The target is a nuclease from Marinovum algicola: MNARKTILMTALTLCAGLPVAAAETLRGEIWAYVHPDDGYAEALDSVRVADQRVRLANIDNVQMSDRDARRALRAIDNSIGGKPAVCRITHIDGKGRLNGTCKIGQWDVGDILVKAGYAFHR

The starting binder is a 118-residue nanobody: QVKLEESGGGLVQAGGSLRLSCAASGRTFRLLTFGWFRQTPGKERELVAAIVPDDGRAHYADSVKGRFTISRDNAKSTVYLQMNSLKPEDTAVYYCAAFLLSKLTDYWGPGTQVTVSS

Folding the sequences together gives this model.
Amino acid sequence: MNARKTILMTALTLCAGLPVAAAETLRGEIWAYVHPDDGYAEALDSVRVADQRVRLANIDNVQMSDRDARRALRAIDNSIGGKPAVCRITHIDGKGRLNGTCKIGQWDVGDILVKAGYAFHR
Amino acid sequence: QVKLEESGGGLVQAGGSLRLSCAASGRTFRLLTFGWFRQTPGKERELVAAIVPDDGRAHYADSVKGRFTISRDNAKSTVYLQMNSLKPEDTAVYYCAAFLLSKLTDYWGPGTQVTVSS
């Protein structure tokens, strides 16, 4: 999987200090993001595609209890989980997380989450 | 297959209250997320409040928290938006929307005008 990240970088002729200048595209089945080190409420702004967390840059998560967030993540997985998605990565944030937008067919996933009541547009 | 019709809009003075209603038809009411969106001319629609299926958890935009309350009555197939402490900035066309997450399908009402005079 390193080859995809390497292909998207613009200054690959020098190893040290290479900038991340090109958008990376991830393709794969989409799933709710769940990780042992993250709370369920923190996970609501993200999805998993190609075994990578993608934080959805066009939304802010709704504040809710971890119990309600767990129910929301289950509903997302039961409804859109496993569908083919395409994510365009726009940047890596200060916590090292991939940020971008994702689509299922013509639907933006951030829009889906907003319409489902789990997020607000940024 | 799902039809939505808003009512309760109108003219109200700042500080006043209005209650919007959204009557929904169709057999899938309990499976739907309902949201109230609002739109002013020249701007995109924004989500104001949403209420998820089943236990009816509600979520609000920061601009309306503490002033607006969304609720649903599954027996009457109706969704409400209680709007208190209205401000001129709340002036917009308010749309009831429903979303069926499992089929990625949305439904929209025709909208109702809310005008808050100062």

The site spans helical target residues, including Asp68, Arg71, Ser79, Ile112, Lys115 and Ala116, together with Trp107, Gly117 and Tyr118 in loops and Phe120 on a strand. Numbering is sequential along each chain and follows no antibody scheme. All structures and binding effects described here are computed, and none has been measured. Each variant is compared with the parent sequence, meaning the best design so far.

Q: In the binder's CDR2, Ala50 grazes target Gly117 and Val52 rests against it. What does A50V/V52A do?

A: It is predicted to weaken binding greatly, and no reliable bound structure emerges. Crowding at 50 or lost packing at 52 could be responsible.

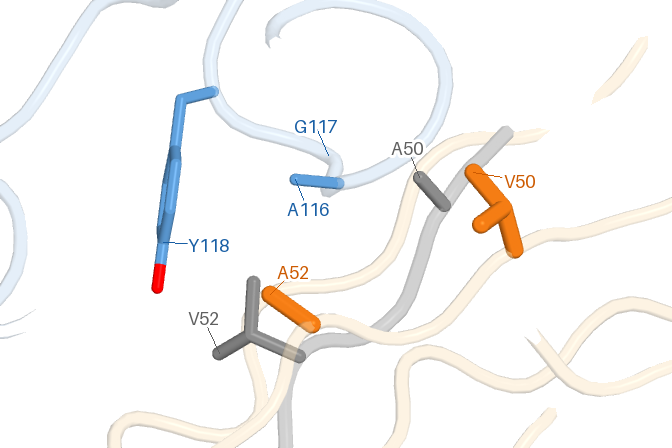
A50V/V52A near target Ala116, Gly117 and Tyr118, with old side chains gray, new ones orange and target residues blue. Throughout, dashed lines are the polar contacts of just the one model drawn; a bond that most other predictions lack is treated as absent in the text.

Q: CDR2 Arg57 forms a salt bridge with target Asp68 but lies near target Arg71, while CDR3 Thr105 brushes target Trp107. How does R57I/T105K fare?

A: It outperforms in silico and becomes the parent sequence. Ile57 lies against Asp68, and Lys105 still only brushes Trp107. Relieving repulsion from Arg71 may outweigh the lost salt bridge, though neither edit is tested alone.

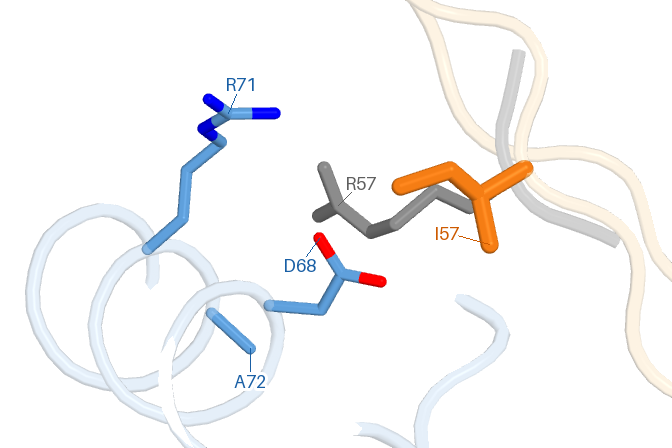
R57I beside target Asp68, Arg71 and Ala72.

Q: CDR3 Asp106 sits against target Trp107 and pairs with target Lys115. What follows from D106E?

A: A much weaker binder is expected, with no dependable placement on the target. Since the charge is unchanged, the extra methylene probably spoils a close fit.

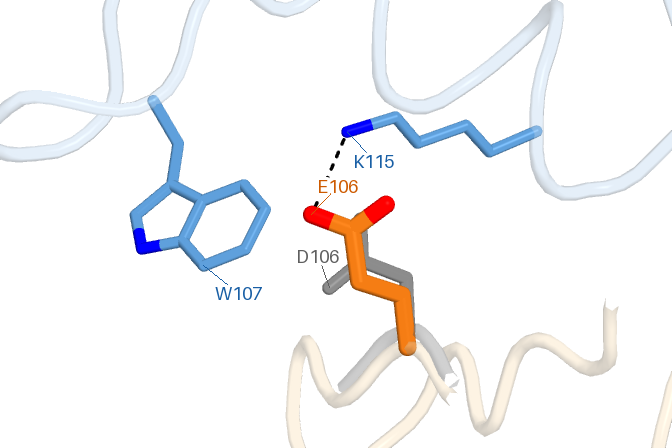
D106E with target Trp107 and Lys115.

Q: Binder Ile57 contacts target Asp68, and CDR3 Phe99 nestles among target Trp107, Ile112, Lys115 and Ala116. What about I57L/F99L?

A: The pair is computed to be highly unfavorable, leaving the complex uncertain. Leucine may not fill the aromatic ring's space, although the edit at 57 could also contribute.

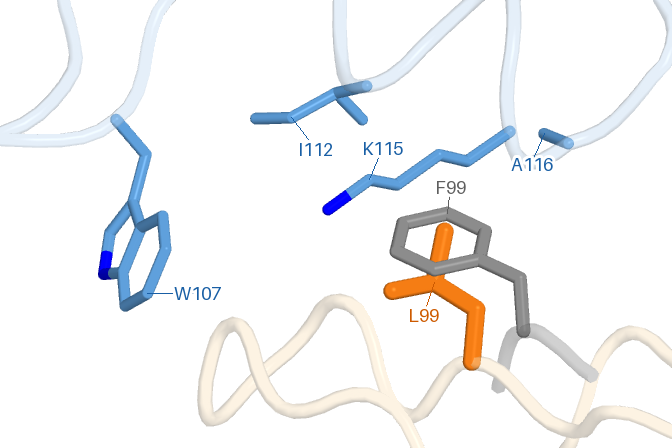
F99L among target Trp107, Ile112, Lys115 and Ala116.

Q: In CDR3, Lys103 has no consistent target partner and Lys105 skims target Trp107. How does K103E/K105E compare?

A: It is predicted to strengthen binding, and both edits carry forward. Neither glutamate adds a contact, but binder Leu101 gains a backbone hydrogen bond to target Ser79. A more negative loop may settle differently, or better suit a site bearing Arg71 and Lys115.

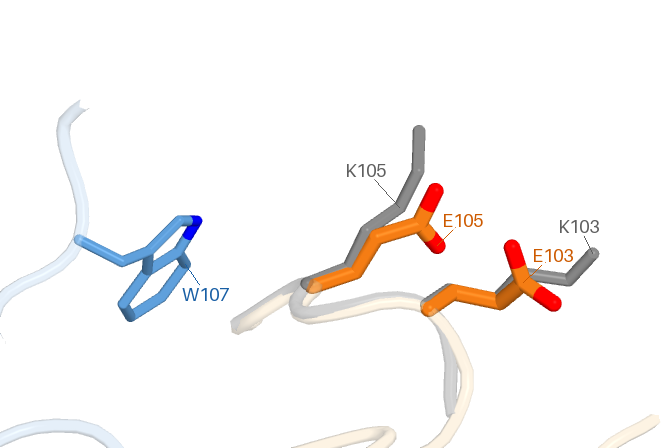
K103E/K105E with target Trp107.

Q: Binder Val52 now leans on target Tyr118, while Asp106 still meets target Trp107 and Lys115. What does V52I/D106E bring?

A: It underperforms by a wide margin in silico. Ile52 keeps its Tyr118 contact, and Glu106 keeps the salt bridge but packs against Lys115 instead of Trp107. Binder Leu47 and Leu104 lose target Val114 and Ile80, respectively, and the Ser79 hydrogen bond disappears. Given its earlier result alone, D106E is the likelier cause, perhaps by displacing CDR3.

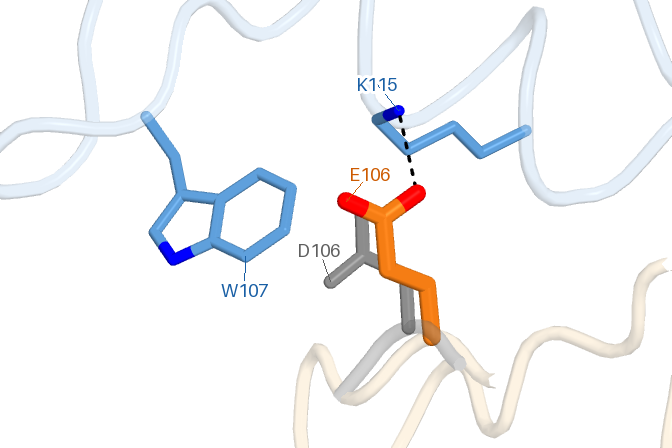
D106E alongside target Trp107 and Lys115.

Q: CDR2 Asp55 makes a salt bridge with target Arg71. What is the effect of D55T?

A: Predicted binding weakens sharply. Thr55 touches Arg71 but offers no opposing charge. CDR3 also loses its packing with target Ala75 and Ile80 and its hydrogen bond to Ser79, suggesting that the salt bridge helps seat the whole binder.

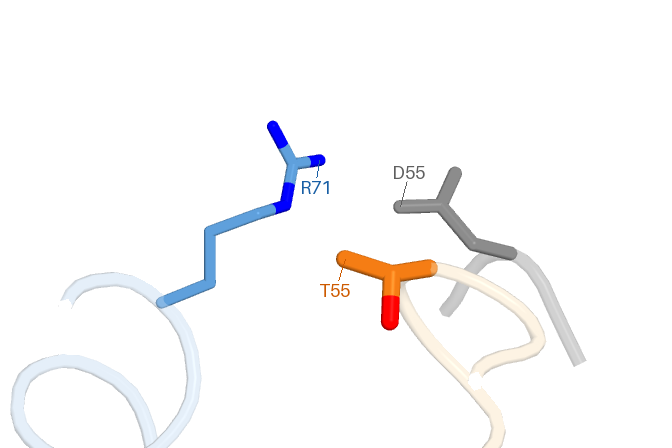
D55T next to target Arg71.

Q: CDR3 Ser102 lightly touches target Ser79, and Asp106 engages target Trp107 and Lys115. How does S102E/D106T perform?

A: This variant is expected to be a far weaker binder, and its docking is unresolved. Threonine cannot form the Lys115 salt bridge, a plausible cause that cannot be separated from the edit at 102.

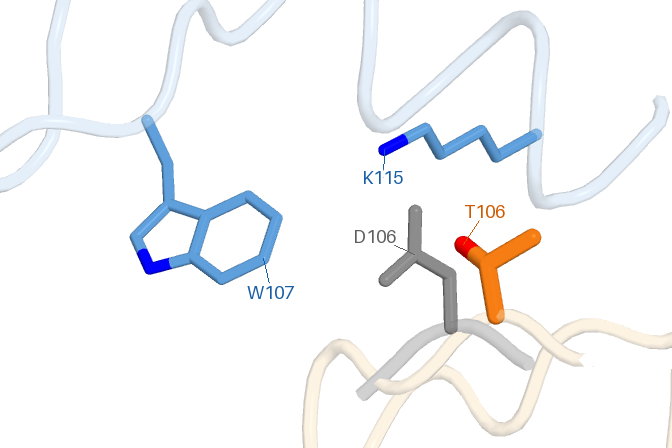
D106T near target Trp107 and Lys115.

Q: Binder Glu105 makes only glancing contact with target Trp107. What happens with E105I?

A: The edit is computed to be unfavorable. Ile105 has no lasting target contact, and so small a change explains little. A polar or acidic residue may simply suit this peripheral position better.

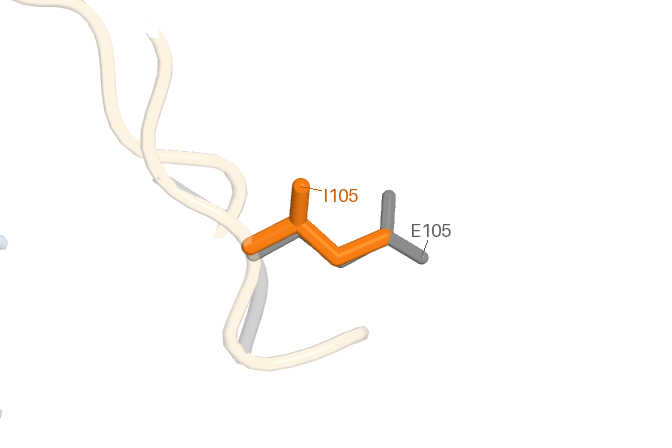
E105I, with no target residue close enough to be drawn.

Q: CDR1 Thr33 rests on target Ala116 and hydrogen-bonds to its backbone, while binder Ser102 grazes target Ser79. What comes of T33R/S102P?

A: Binding is predicted to weaken greatly, with no trustworthy complex. Arginine may be too long for a spot so near the target backbone, and proline could distort CDR3.

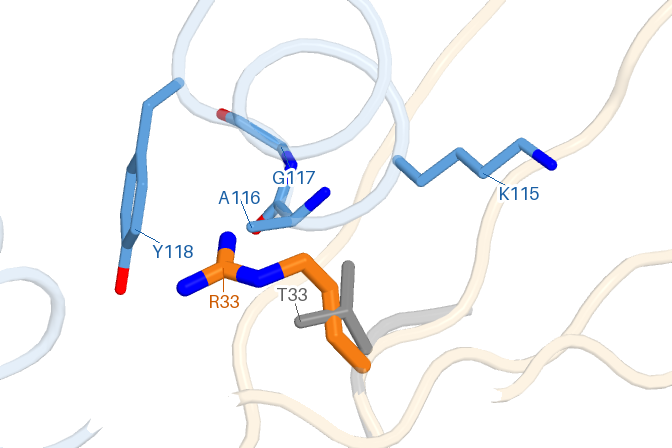
T33R laid onto the earlier design's pose, near target Lys115, Ala116, Gly117 and Tyr118.

Q: Binder Val52 contacts target Tyr118. How does V52L fare?

A: It is expected to be a stronger binder and becomes the parent sequence. Leu52 reaches both Gly117 and Tyr118 of the target. Binder Leu101 also gains Tyr118, although binder His59 loses target Met64. The longer side chain probably fills space along this target loop.

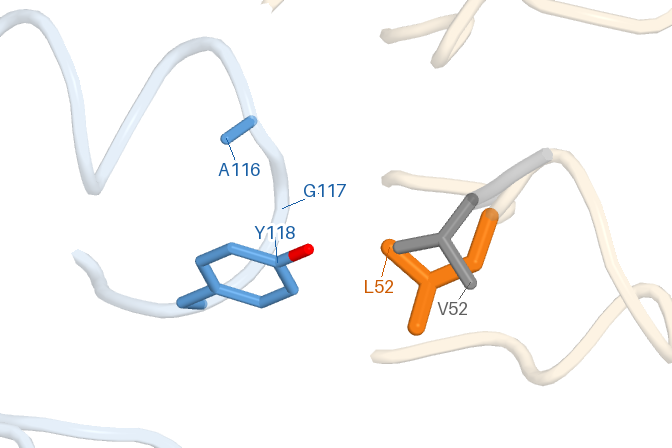
V52L beside target Ala116, Gly117 and Tyr118.

Q: Binder Phe99 lies against target Trp107, Ile112, Lys115 and Ala116, and Ser102 skims target Ser79. What does F99A/S102W do?

A: In silico it underperforms severely, and no convincing binding mode appears. Removing the ring likely leaves a central cavity, while tryptophan may crowd the region around Ser79.

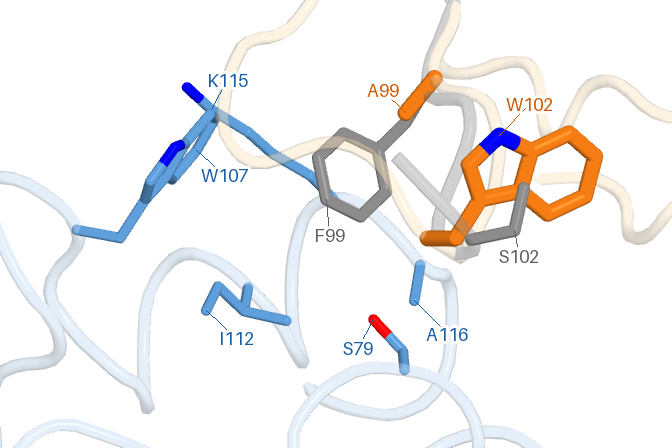
F99A/S102W laid onto the earlier design's pose, with target Ser79, Trp107, Ile112, Lys115 and Ala116.

Q: CDR2 Asp54 pairs with target Arg71. CDR3 Leu104 touches target Ile80, Trp107 and Ile112, with a backbone hydrogen bond to Trp107. What about D54G/L104S?

A: The combination is computed to be very unfavorable and yields no reliable arrangement. It removes both a charge partner and a hydrophobic anchor, and either loss might be enough.

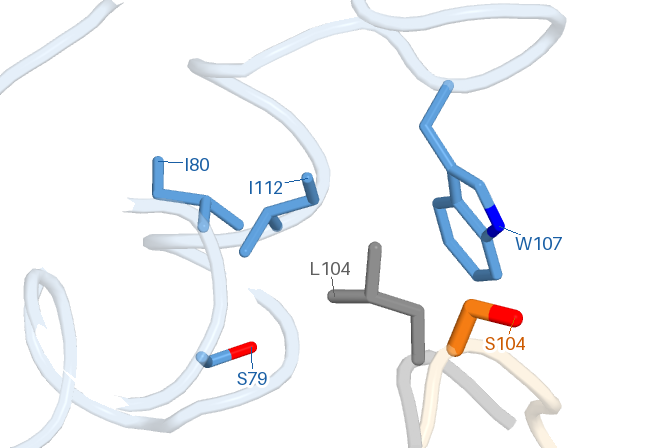
L104S laid onto the earlier design's pose, with target Ser79, Ile80, Trp107 and Ile112.

Q: CDR3 Leu101 contacts target Ala75, Ser79, Ala116 and Tyr118 and has a backbone hydrogen bond to Ser79, which binder Ser102 just reaches. How does L101M/S102T compare?

A: It is predicted to weaken binding. Met101 adds target Ile112 and Thr102 settles against Ser79, but the hydrogen bond vanishes and binder Leu104 loses target Ile80. The new side chains may nudge the loop out of place.

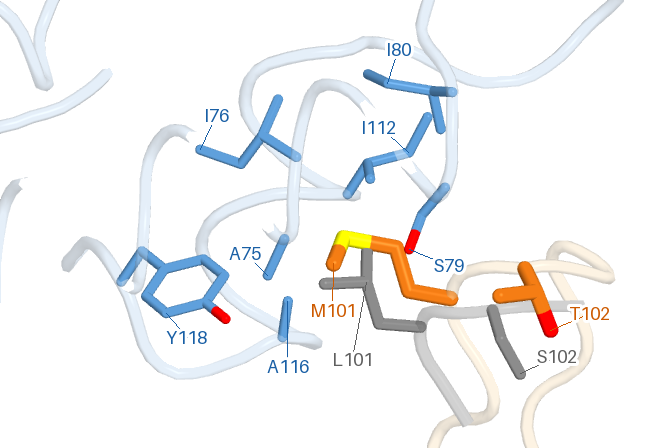
L101M/S102T amid target residues including Ser79, Ile80 and Ile112.

Q: Binder Leu101 sits among target Ala75, Ser79, Ala116 and Tyr118. What results from L101F alone?

A: A weaker binder is expected. Phe101 retains those contacts and the hydrogen bond while adding target Ile76 and Ile112, so the contacts do not explain the result. The rigid ring may fit with some strain.

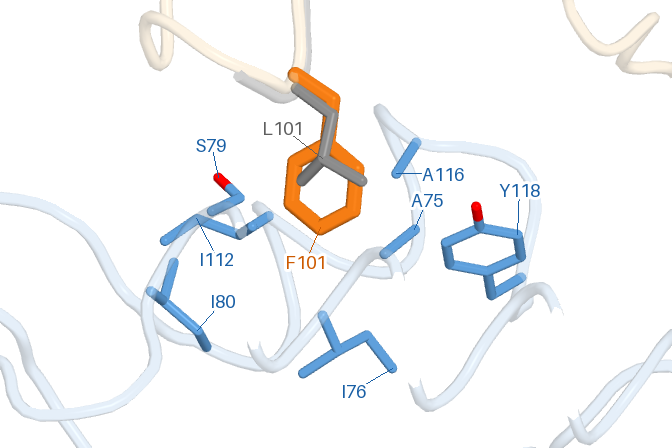
L101F amid target residues including Ile76, Ser79 and Ile112.

Q: Binder Thr33 touches and hydrogen-bonds to target Ala116, and Asp55 pairs with target Arg71. What is the outcome of T33S/D55W?

A: It is computed to be strongly unfavorable. Ser33 preserves both interactions, whereas Trp55 scarcely reaches Arg71. The lost salt bridge is the likelier cause, consistent with D55T.

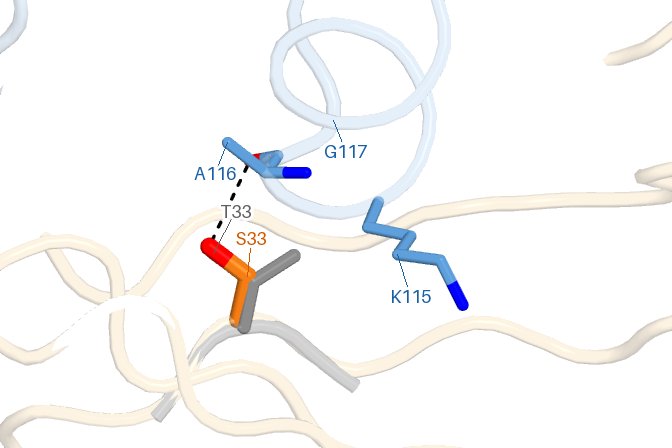
T33S near target Lys115, Ala116 and Gly117.

Q: Binder Thr33 bonds to the backbone of target Ala116, and Glu105 brushes target Trp107. How does T33I/E105Y perform?

A: It underperforms heavily in silico, without a credible bound structure. Isoleucine lacks threonine's hydrogen-bonding hydroxyl, and replacing Glu105 is also unfavorable in E105I, so both edits may contribute.

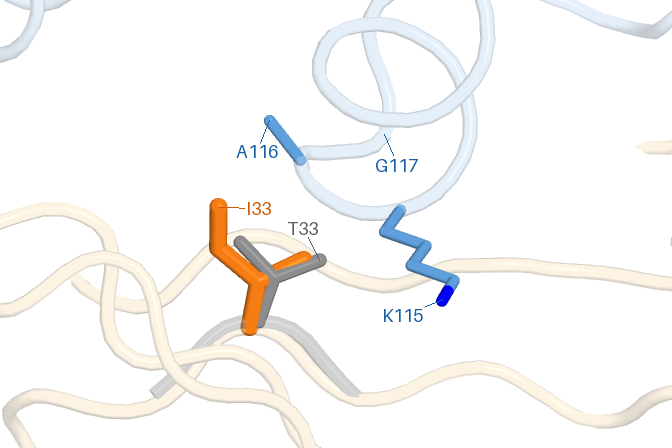
T33I laid onto the earlier design's pose, near target Lys115, Ala116 and Gly117.

The best design carries V52L/R57I/K103E/T105E and is expected to be a much stronger binder than the start: QVKLEESGGGLVQAGGSLRLSCAASGRTFRLLTFGWFRQTPGKERELVAAILPDDGIAHYADSVKGRFTISRDNAKSTVYLQMNSLKPEDTAVYYCAAFLLSELEDYWGPGTQVTVSS

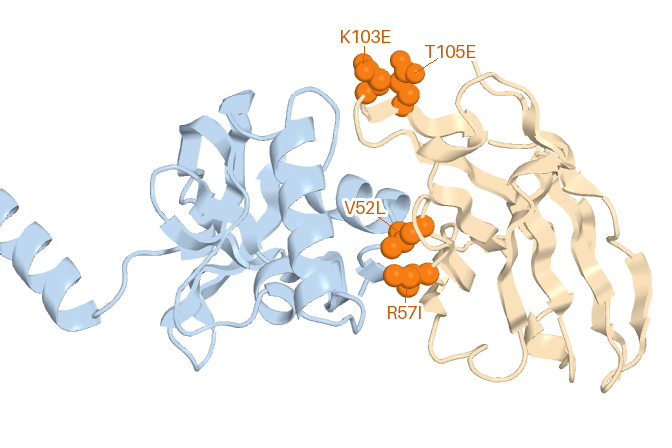
The whole final complex, with the target pale blue, the binder pale orange and side chains that differ from the start as orange spheres.

The predictions favor a hydrophobic CDR3 core, with an aromatic Phe99 and leucines at 101 and 104 covering the target surface around Ser79, Ile80, Trp107, Ile112 and Ala116. Binder Leu52 extends this packing to target Gly117 and Tyr118, while binder Phe37, Leu47, His59 and Ala61, none of them varied, together cover target Val62, Val114 and Phe120.

Around that core, the favored binder has a small hydroxyl side chain at 33 for the backbone of target Ala116, aspartates at 54 and 55 for target Arg71, and aspartate specifically at 106 for target Lys115. It also has a neutral Ile57 and glutamates at 103 and 105. Single edits support the choices at 52, 55, 101, 105 and 106, while evidence at the other edited positions comes from pairs. The predictions argue against removing these acids, lengthening Asp106, shrinking the hydrophobic anchors, or adding bulk at 33 or 101, even where a larger side chain touches more of the target.